Engineer: The target is a SnoaL-like domain-containing protein from Atheliaceae, possibly just one domain of it: MYSPTVRTRLELANAWMGTFNHWDLSGMLSYMTEAQDFLYSYMPASLGMAPKSRREFLHYSTFMKNVIPNLEISVISVYDSASSMGPVVAHVEGRAISTRTGALFYQEYMMLIYIRSERGQLKIHRVDEFADTRFVHEYFTAEKQHGRRAMATPVCSKL

The starting design is a 90-residue minibinder: MDARLRRRARRALDSPLGSADFLFDEEYVELVIDRALARFRASSSSSSLSRRERLGRALVRSLAPNADPETYEIFFDFFVYGEPPRSFLR

The two are predicted to dock like this:
């Protein structure tokens, strides 16, 4: 399946955000530049989460698909910039239930989505994701601790 | 325990797990490797998979035992080849 043709910055941003609802990884990456300067950053910087290349973002997204396959993304509002150099800004909420822990995933984001034209086609080349820092810290601390316990539990023999 | 096999398994995981370090710590990584080596030693060498591919399969099965086929293929190709499936390179 290939991604639909998009003609505007807002169409691109909405289409890209929509790919998270069914974890359409191929479609997701199709909206993102293949140039080596692609960057996905997690904000604020005090979160201490390393930014990701396009390839690293695919790997991260594959892990997240495995943990929260039922993710629902809702775009609350989206705004364009007057300059093509400025981002599309989106207020987004995400809801899911972790398959590992059963924990409710719920947070709101502000997404800064930077777009450029590449050979007449719009592509995302940078994303700054502003997350709910308290939620991110608490949720993933719990996920990490549970993952250790789950792996330490003896595995019943089943082949 | 084969120390060479363990080092190989660890190298295969380093880059992918670095991308998701918020979900994993060193103890968890060691448990993933322990289970993968057990699966590898129990697996048949008569399969069509190379030794490297058999280890990759064992690593995916240890890390993500319930992965759907797409997720399996992505993890497998990262662990074995350090690259996503070709369909994601276009």
């Amino acid at each position: 399946m290939y991604s639909p043709t998009v003609r505007t910055r807002l169409e691109l941003a909405n289409a890209w955000m929509g790919t998270f609802n069914h974890w359409d990884l191929s479609g997701m990456l199709s909206y993102m530049t293949e140039a080596q300067d692609f960057l996905y950053s997690y904000m604020p910087a005090s979160l201490g989460m390393a930014p990701k290349s396009r390839r690293e973002f695919l790997h991260y997204s594959t892990f997240m698909k495995n943990v929260i396959p039922n993710l629902e993304i809702s775009v609350i509002s989206v705004y364009d910039s007057a300059s093509s150099m400025g981002p599309v800004v989106a207020h987004v909420e995400g809801r899911a239930i972790s398959t590992r822990t059963g924990a409710l995933f719920y947070q709101e984001y502000m997404m800064l989505i930077y777009i450029r034209s590449e050979r007449g086609q719009l592509k995302i080349h940078r994303v700054d994701e502003f997350a709910d820092t308290r939620f991110v810290h608490e949720y993933f601390t719990a996920e990490k601790q549970h993952g250790r316990r789950a792996m330490a539990t003896p595995v019943c023999s089943k082949l | 325990m084969d120390a060479r096999l363990r080092r190989r398994a660890r190298r295969a995981l380093d880059s992918p797990l670095g991308s998701a370090d918020f979900l994993f710590d060193e103890e968890y990584v060691e448990l993933v490797i322990d289970r993968a080596l057990a699966r590898f030693r129990a697996s048949s060498s008569s399969s069509s998979l190379s030794r490297r591919e058999r280890l990759g399969r064992a690593l995916v099965r240890s890390l993500a035992p319930n992965a759907d086929p797409e997720t399996y293929e992505i993890f497998f190709d990262f662990f074995v080849y350090g690259e996503p499936p070709r369909s994601f390179l276009r």

How does it sit?

Analyst: The structures are computed rather than measured, so every effect on binding is a prediction. The end of the binder's first helix and the following loop lie against target His59, Phe63 and Phe140. Its second helix runs past target Arg148 and Met151, while its fourth helix and tail cover the area around target Leu58 and Thr62.

Engineer: Binder Ala20, in that loop, rests on target Phe63. What does A20V do?

Analyst: Predicted affinity is about the same, so the starting design remains the incumbent. Valine keeps target Phe63 and also reaches Tyr60, suggesting room for a larger side chain but little reward.

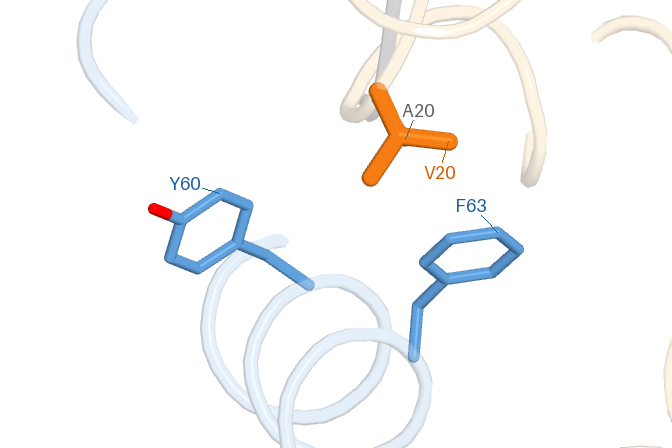
Binder swap A20V beside target Tyr60 and Phe63, with the old side chain gray, the new one orange and target residues blue. Throughout, dashed lines are the polar contacts of just the one model drawn; a bond that most other predictions lack is treated as absent in the text.

Engineer: In the binder's tail, Phe88 contacts target Leu25, Ser26 and Leu58. What about F88Y?

Analyst: The predicted effect is neutral, and the swap is dropped. Tyrosine retains those partners, adding target Leu29 and a backbone hydrogen bond to target Arg54. Either aromatic ring seems to suit this patch.

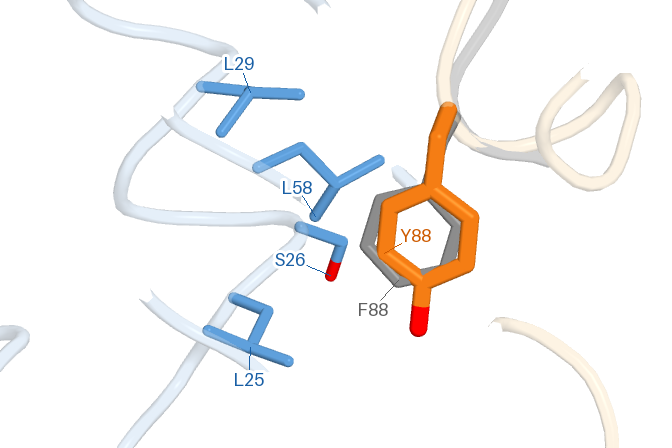
F88Y with target Leu25, Ser26, Leu29 and Leu58.

Engineer: Tyr28, on the binder's second helix, lies against target Gly147, Arg148 and Met151. How does Y28D fare?

Analyst: Predicted affinity holds steady, and the incumbent stays. Aspartate touches target Lys144 and forms a salt bridge with target Arg148, so charge pairing may offset the lost ring.

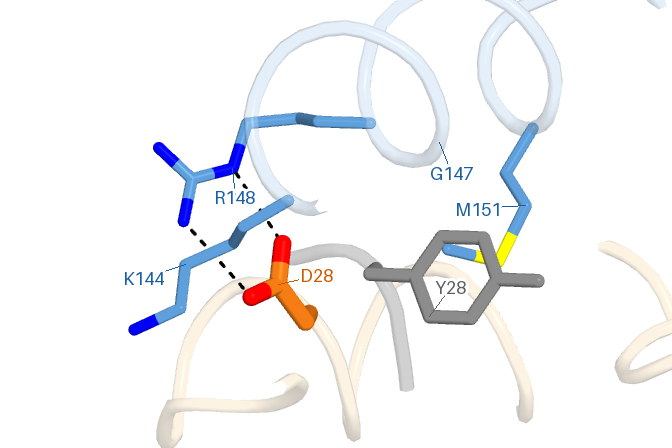
Y28D with target Lys144, Gly147, Arg148 and Met151.

Engineer: Binder loop residue Phe22 meets target Tyr60, Met64 and Phe140, while Ala42, on the binder's second helix, has no stable contact. What if F22D and A42L come together?

Analyst: That design is far less likely to bind, by the model, and is discarded. No reliable bound arrangement emerges. Putting a charge in a hydrophobic patch is a plausible cause, but this design cannot separate the swaps.

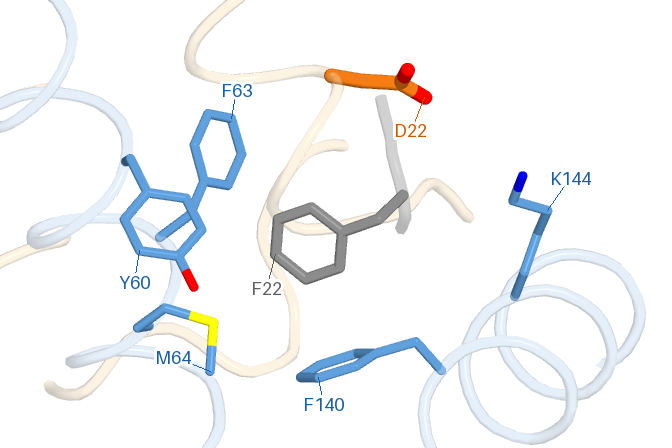
F22D overlaid on the earlier design's pose, with target Tyr60, Phe63, Met64, Phe140 and Lys144.

Engineer: Arg35, on the binder's second helix, leans on target Met151 and Val155. What happens with R35I?

Analyst: Predicted affinity falls sharply, so arginine stays. The model cannot place this binder with confidence. A short, branched side chain may be a poor substitute for arginine's reach and charge.

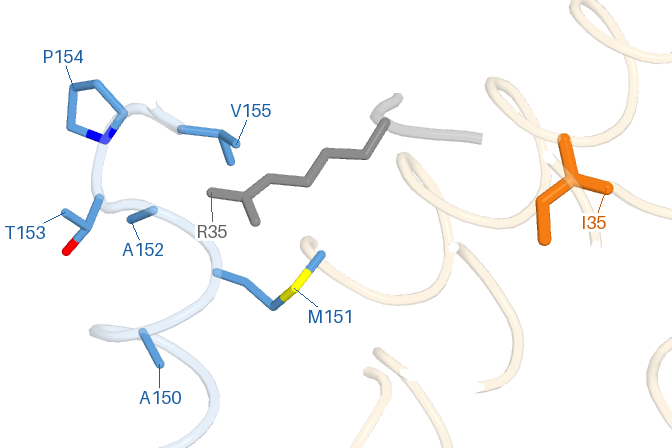
R35I overlaid on the earlier design's pose, with target Ala150 through Val155.

Engineer: Back at binder Phe22, against target Tyr60, Met64 and Phe140, what does F22Y give?

Analyst: There is little change in predicted affinity, and the incumbent stands. Tyrosine keeps target Phe140 and trades the other partners for Met49 and Val136. Retaining a large aromatic ring probably preserves the fit.

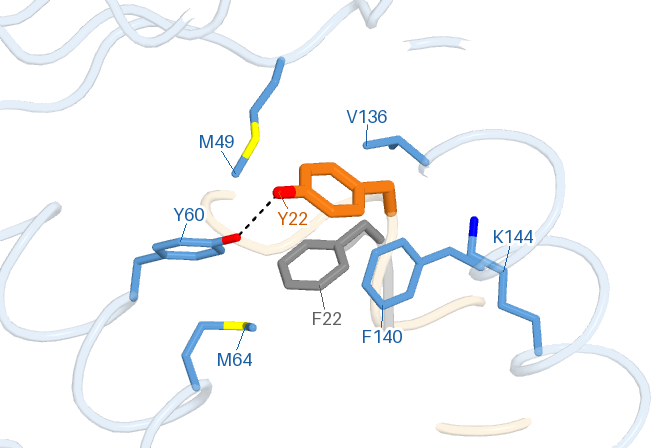
F22Y with target Met49, Tyr60, Met64, Val136, Phe140 and Lys144.

Engineer: Leu31, on the binder's second helix, touches target Met151 and Ala152. And L31I?

Analyst: The predicted effect is negligible, so leucine remains. Isoleucine holds target Met151 but loses Ala152, while binder Ser19 gains a hydrogen bond to target His59. Either hydrophobic shape appears adequate.

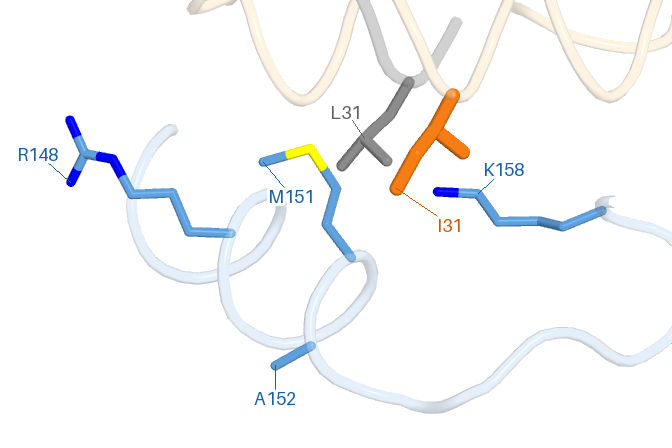
L31I with target Arg148, Met151, Ala152 and Lys158.

Engineer: Binder Tyr28 lies on target Gly147, Arg148 and Met151, and Ser62, on the binder's third helix, grazes that methionine. What about Y28D with S62T?

Analyst: The pair is predicted to stabilize the complex, and this design becomes the incumbent. Binder Asp28 forms a salt bridge with target Arg148, while the new threonine still only brushes target Met151. Elsewhere, binder Asp21 gains a salt bridge to target Lys52 and hydrogen bonds to target Ala50 and Lys144. Since Y28D alone is neutral, S62T seems to matter, by itself or in combination, though its own contacts do not explain why.

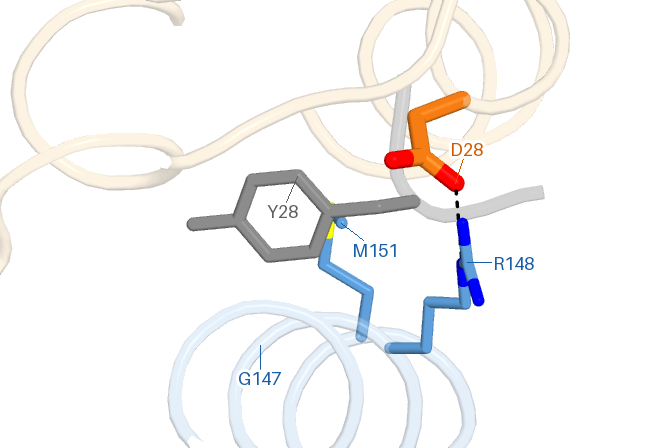
Y28D with target Gly147, Arg148 and Met151.

Engineer: Binder Phe22 now sits among target Tyr42, Met49, Tyr60, Val136 and Phe140. How does F22H compare?

Analyst: Predicted affinity is lower than the incumbent's, so phenylalanine stays. Histidine hydrogen-bonds to target Tyr60 but loses Tyr42 and Val136. The smaller, more polar ring probably fills this hydrophobic pocket less well.

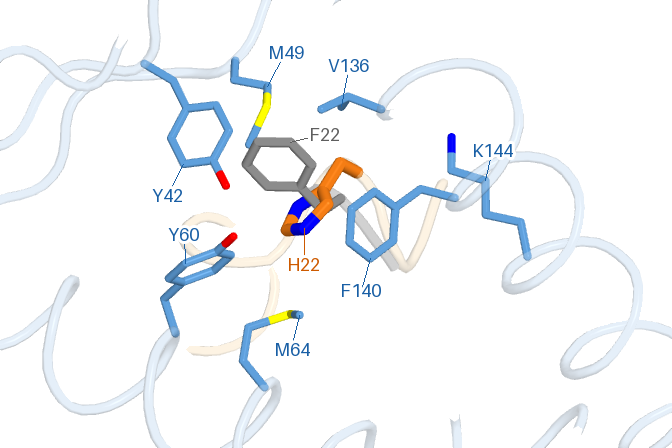
F22H with target Tyr42, Met49, Tyr60, Met64, Val136, Phe140 and Lys144.

Engineer: Val32, on the binder's second helix, presses against target Met151. What does V32A do?

Analyst: Predicted affinity rises, and V32A joins Y28D and S62T in the incumbent. Alanine hardly reaches target Met151, but binder Asp28 now meets it, and binder Arg39 replaces Arg35 against target Val155. Less bulk may let the helix settle more comfortably.

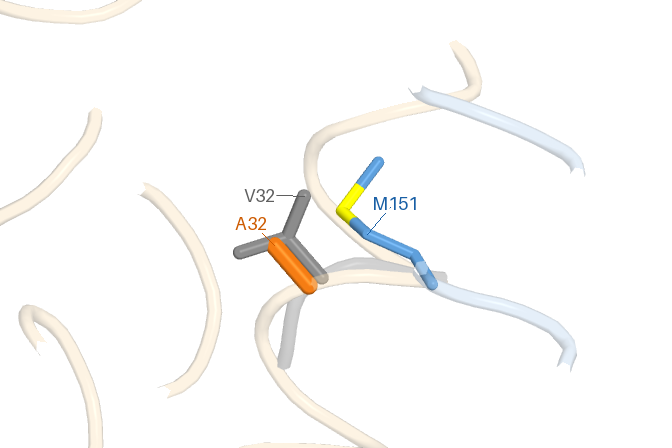
V32A with target Met151.

Engineer: Ser19, on the binder's first helix, touches target Glu56 and makes a backbone hydrogen bond to target Lys52. Binder loop residue Phe24 rests on target Phe63. What about S19W with F24W?

Analyst: The predicted effect is strongly negative, and neither is kept. Binder Trp19 lands on target Phe63, which binder Leu17 leaves, and binder Trp24 merely skims target Lys144 and Met151. The bulky rings may rearrange the loop, but neither can be blamed alone.

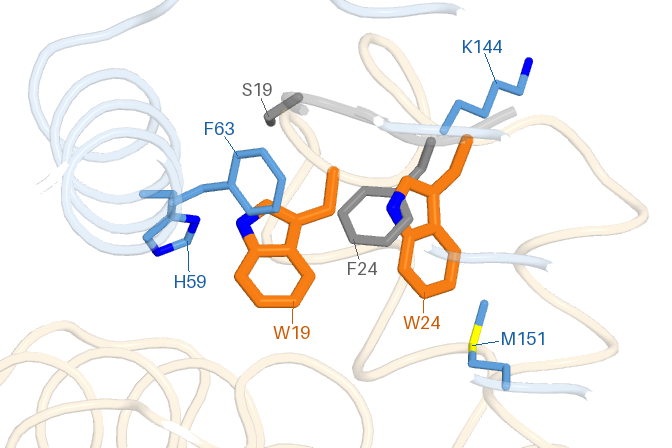
S19W and F24W, with the old binder overlaid on the new pose, beside target His59, Phe63, Lys144 and Met151.

Engineer: Pro16, on the binder's first helix, sits against target His59. How does P16L fare?

Analyst: It is predicted to destabilize the complex and is dropped. Leucine contacts target Phe63 instead, while binder Leu17 loses that contact and binder Ser19 loses its bond to target Lys52. Proline's rigid ring may keep this stretch aligned.

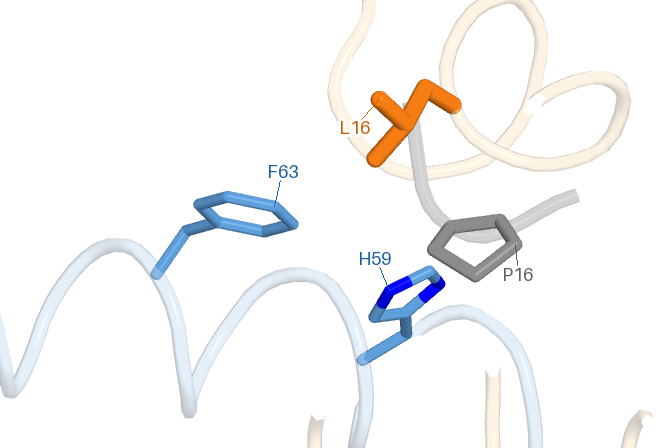
P16L with target His59 and Phe63.

Engineer: What about F22D alone, replacing the binder ring held by target Tyr42, Met49, Tyr60, Val136 and Phe140?

Analyst: Predicted affinity is much lower, so the incumbent stands. Like histidine, aspartate hydrogen-bonds to target Tyr60 and loses Tyr42 and Val136. That bond probably cannot repay removing the ring and burying a charge.

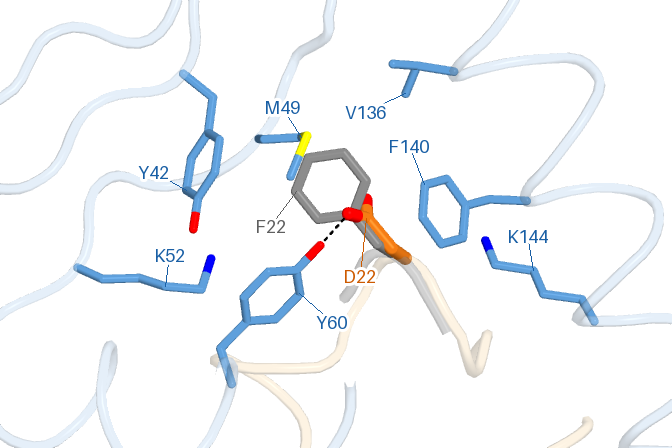
F22D with target Tyr42, Met49, Lys52, Tyr60, Val136, Phe140 and Lys144.

Engineer: Returning to binder Pro16, against target His59, what does P16M give?

Analyst: The design is much less likely to bind, by the model, and is set aside. Methionine touches both target His59 and Phe63, yet binder Leu17 and Ser19 lose the same contacts as with leucine. A flexible side chain apparently cannot replace proline's shaping of the backbone.

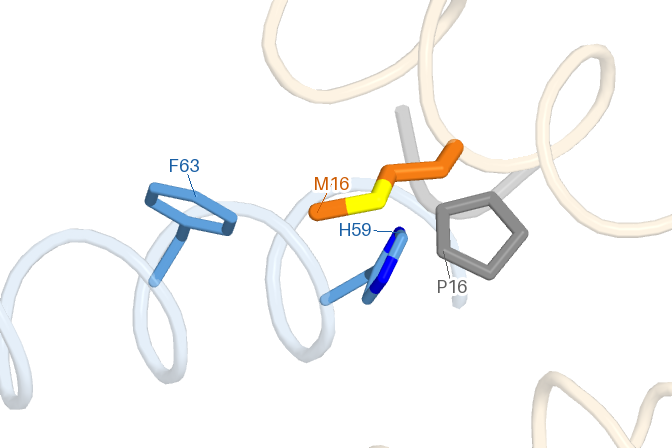
P16M with target His59 and Phe63.

Engineer: And P16R, at that same contact with target His59?

Analyst: Predicted affinity falls steeply, and proline stays. Arginine keeps target His59 and adds a backbone hydrogen bond to it, but brings its positive charge near target Arg55. Repulsion may contribute, though the uncharged replacements also suffer, which points to losing proline as the shared cause.

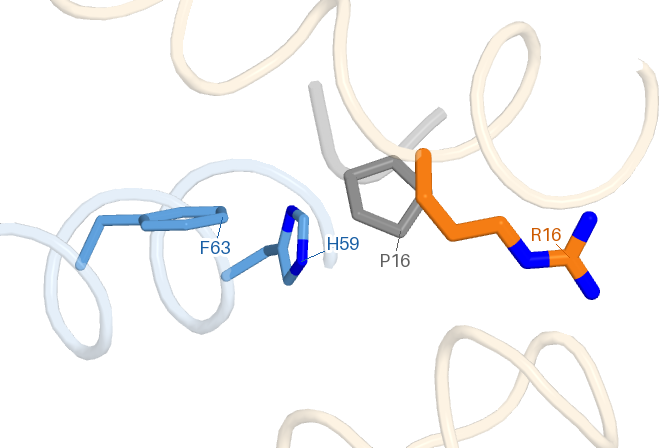
P16R with target His59 and Phe63.

Engineer: Binder Arg35 now rests on target Met151. What happens with R35L?

Analyst: The predicted effect is negative, so the swap is dropped. Leucine still meets target Met151, but binder Asp25 loses its salt bridge to target Lys144, and binder Arg39 leaves target Val155. As with isoleucine, hydrophobic contact alone seems not to replace arginine's length or charge.

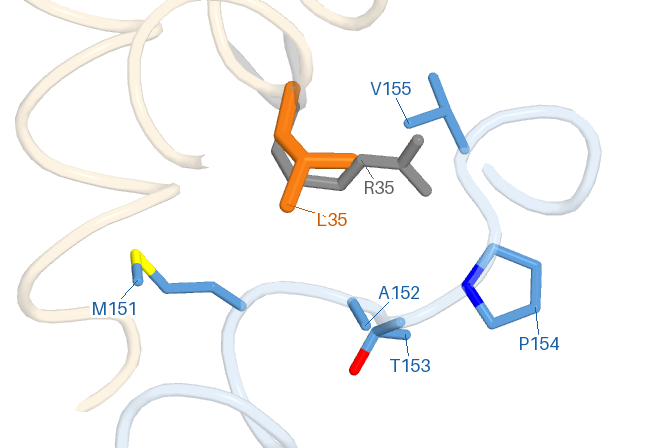
R35L with target Met151 through Val155.

Engineer: Which design comes out best overall?

Analyst: The one carrying Y28D, V32A and S62T. Its predicted affinity is far higher than the starting design's, and its interface is modeled with confidence. Its sequence is: MDARLRRRARRALDSPLGSADFLFDEEDVELAIDRALARFRASSSSSSLSRRERLGRALVRTLAPNADPETYEIFFDFFVYGEPPRSFLR

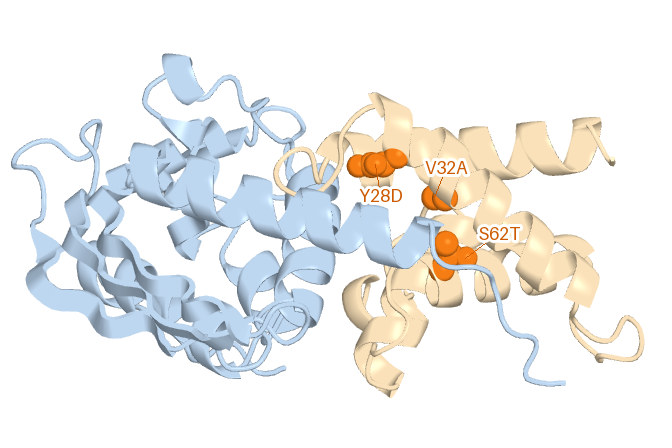
The whole final complex, with the target pale blue, the binder pale orange and the side chains changed by Y28D, V32A and S62T as orange spheres.

Engineer: What does this target want from a binder?

Analyst: The predictions favor a large aromatic ring at binder position 22, in the pocket by target Tyr60 and Phe140, and proline at 16 against target His59. Hydrophobic binder residues at 17, 20, 23, 24 and 75 surround target Phe63, while binder Phe78 and an aromatic ring at 88 cover target Leu58. Binder aspartates at 21, 25 and 28 pair with target Lys52, Lys144 and Arg148, though several of these contacts are never probed by a swap.

Near target Met151, the predictions favor a small side chain at binder position 32, arginine at 35, and threonine at 62 together with aspartate at 28. They disfavor smaller polar or charged residues at 22, replacing the proline at 16, branched hydrophobic residues at 35, and tryptophans at 19 and 24 together.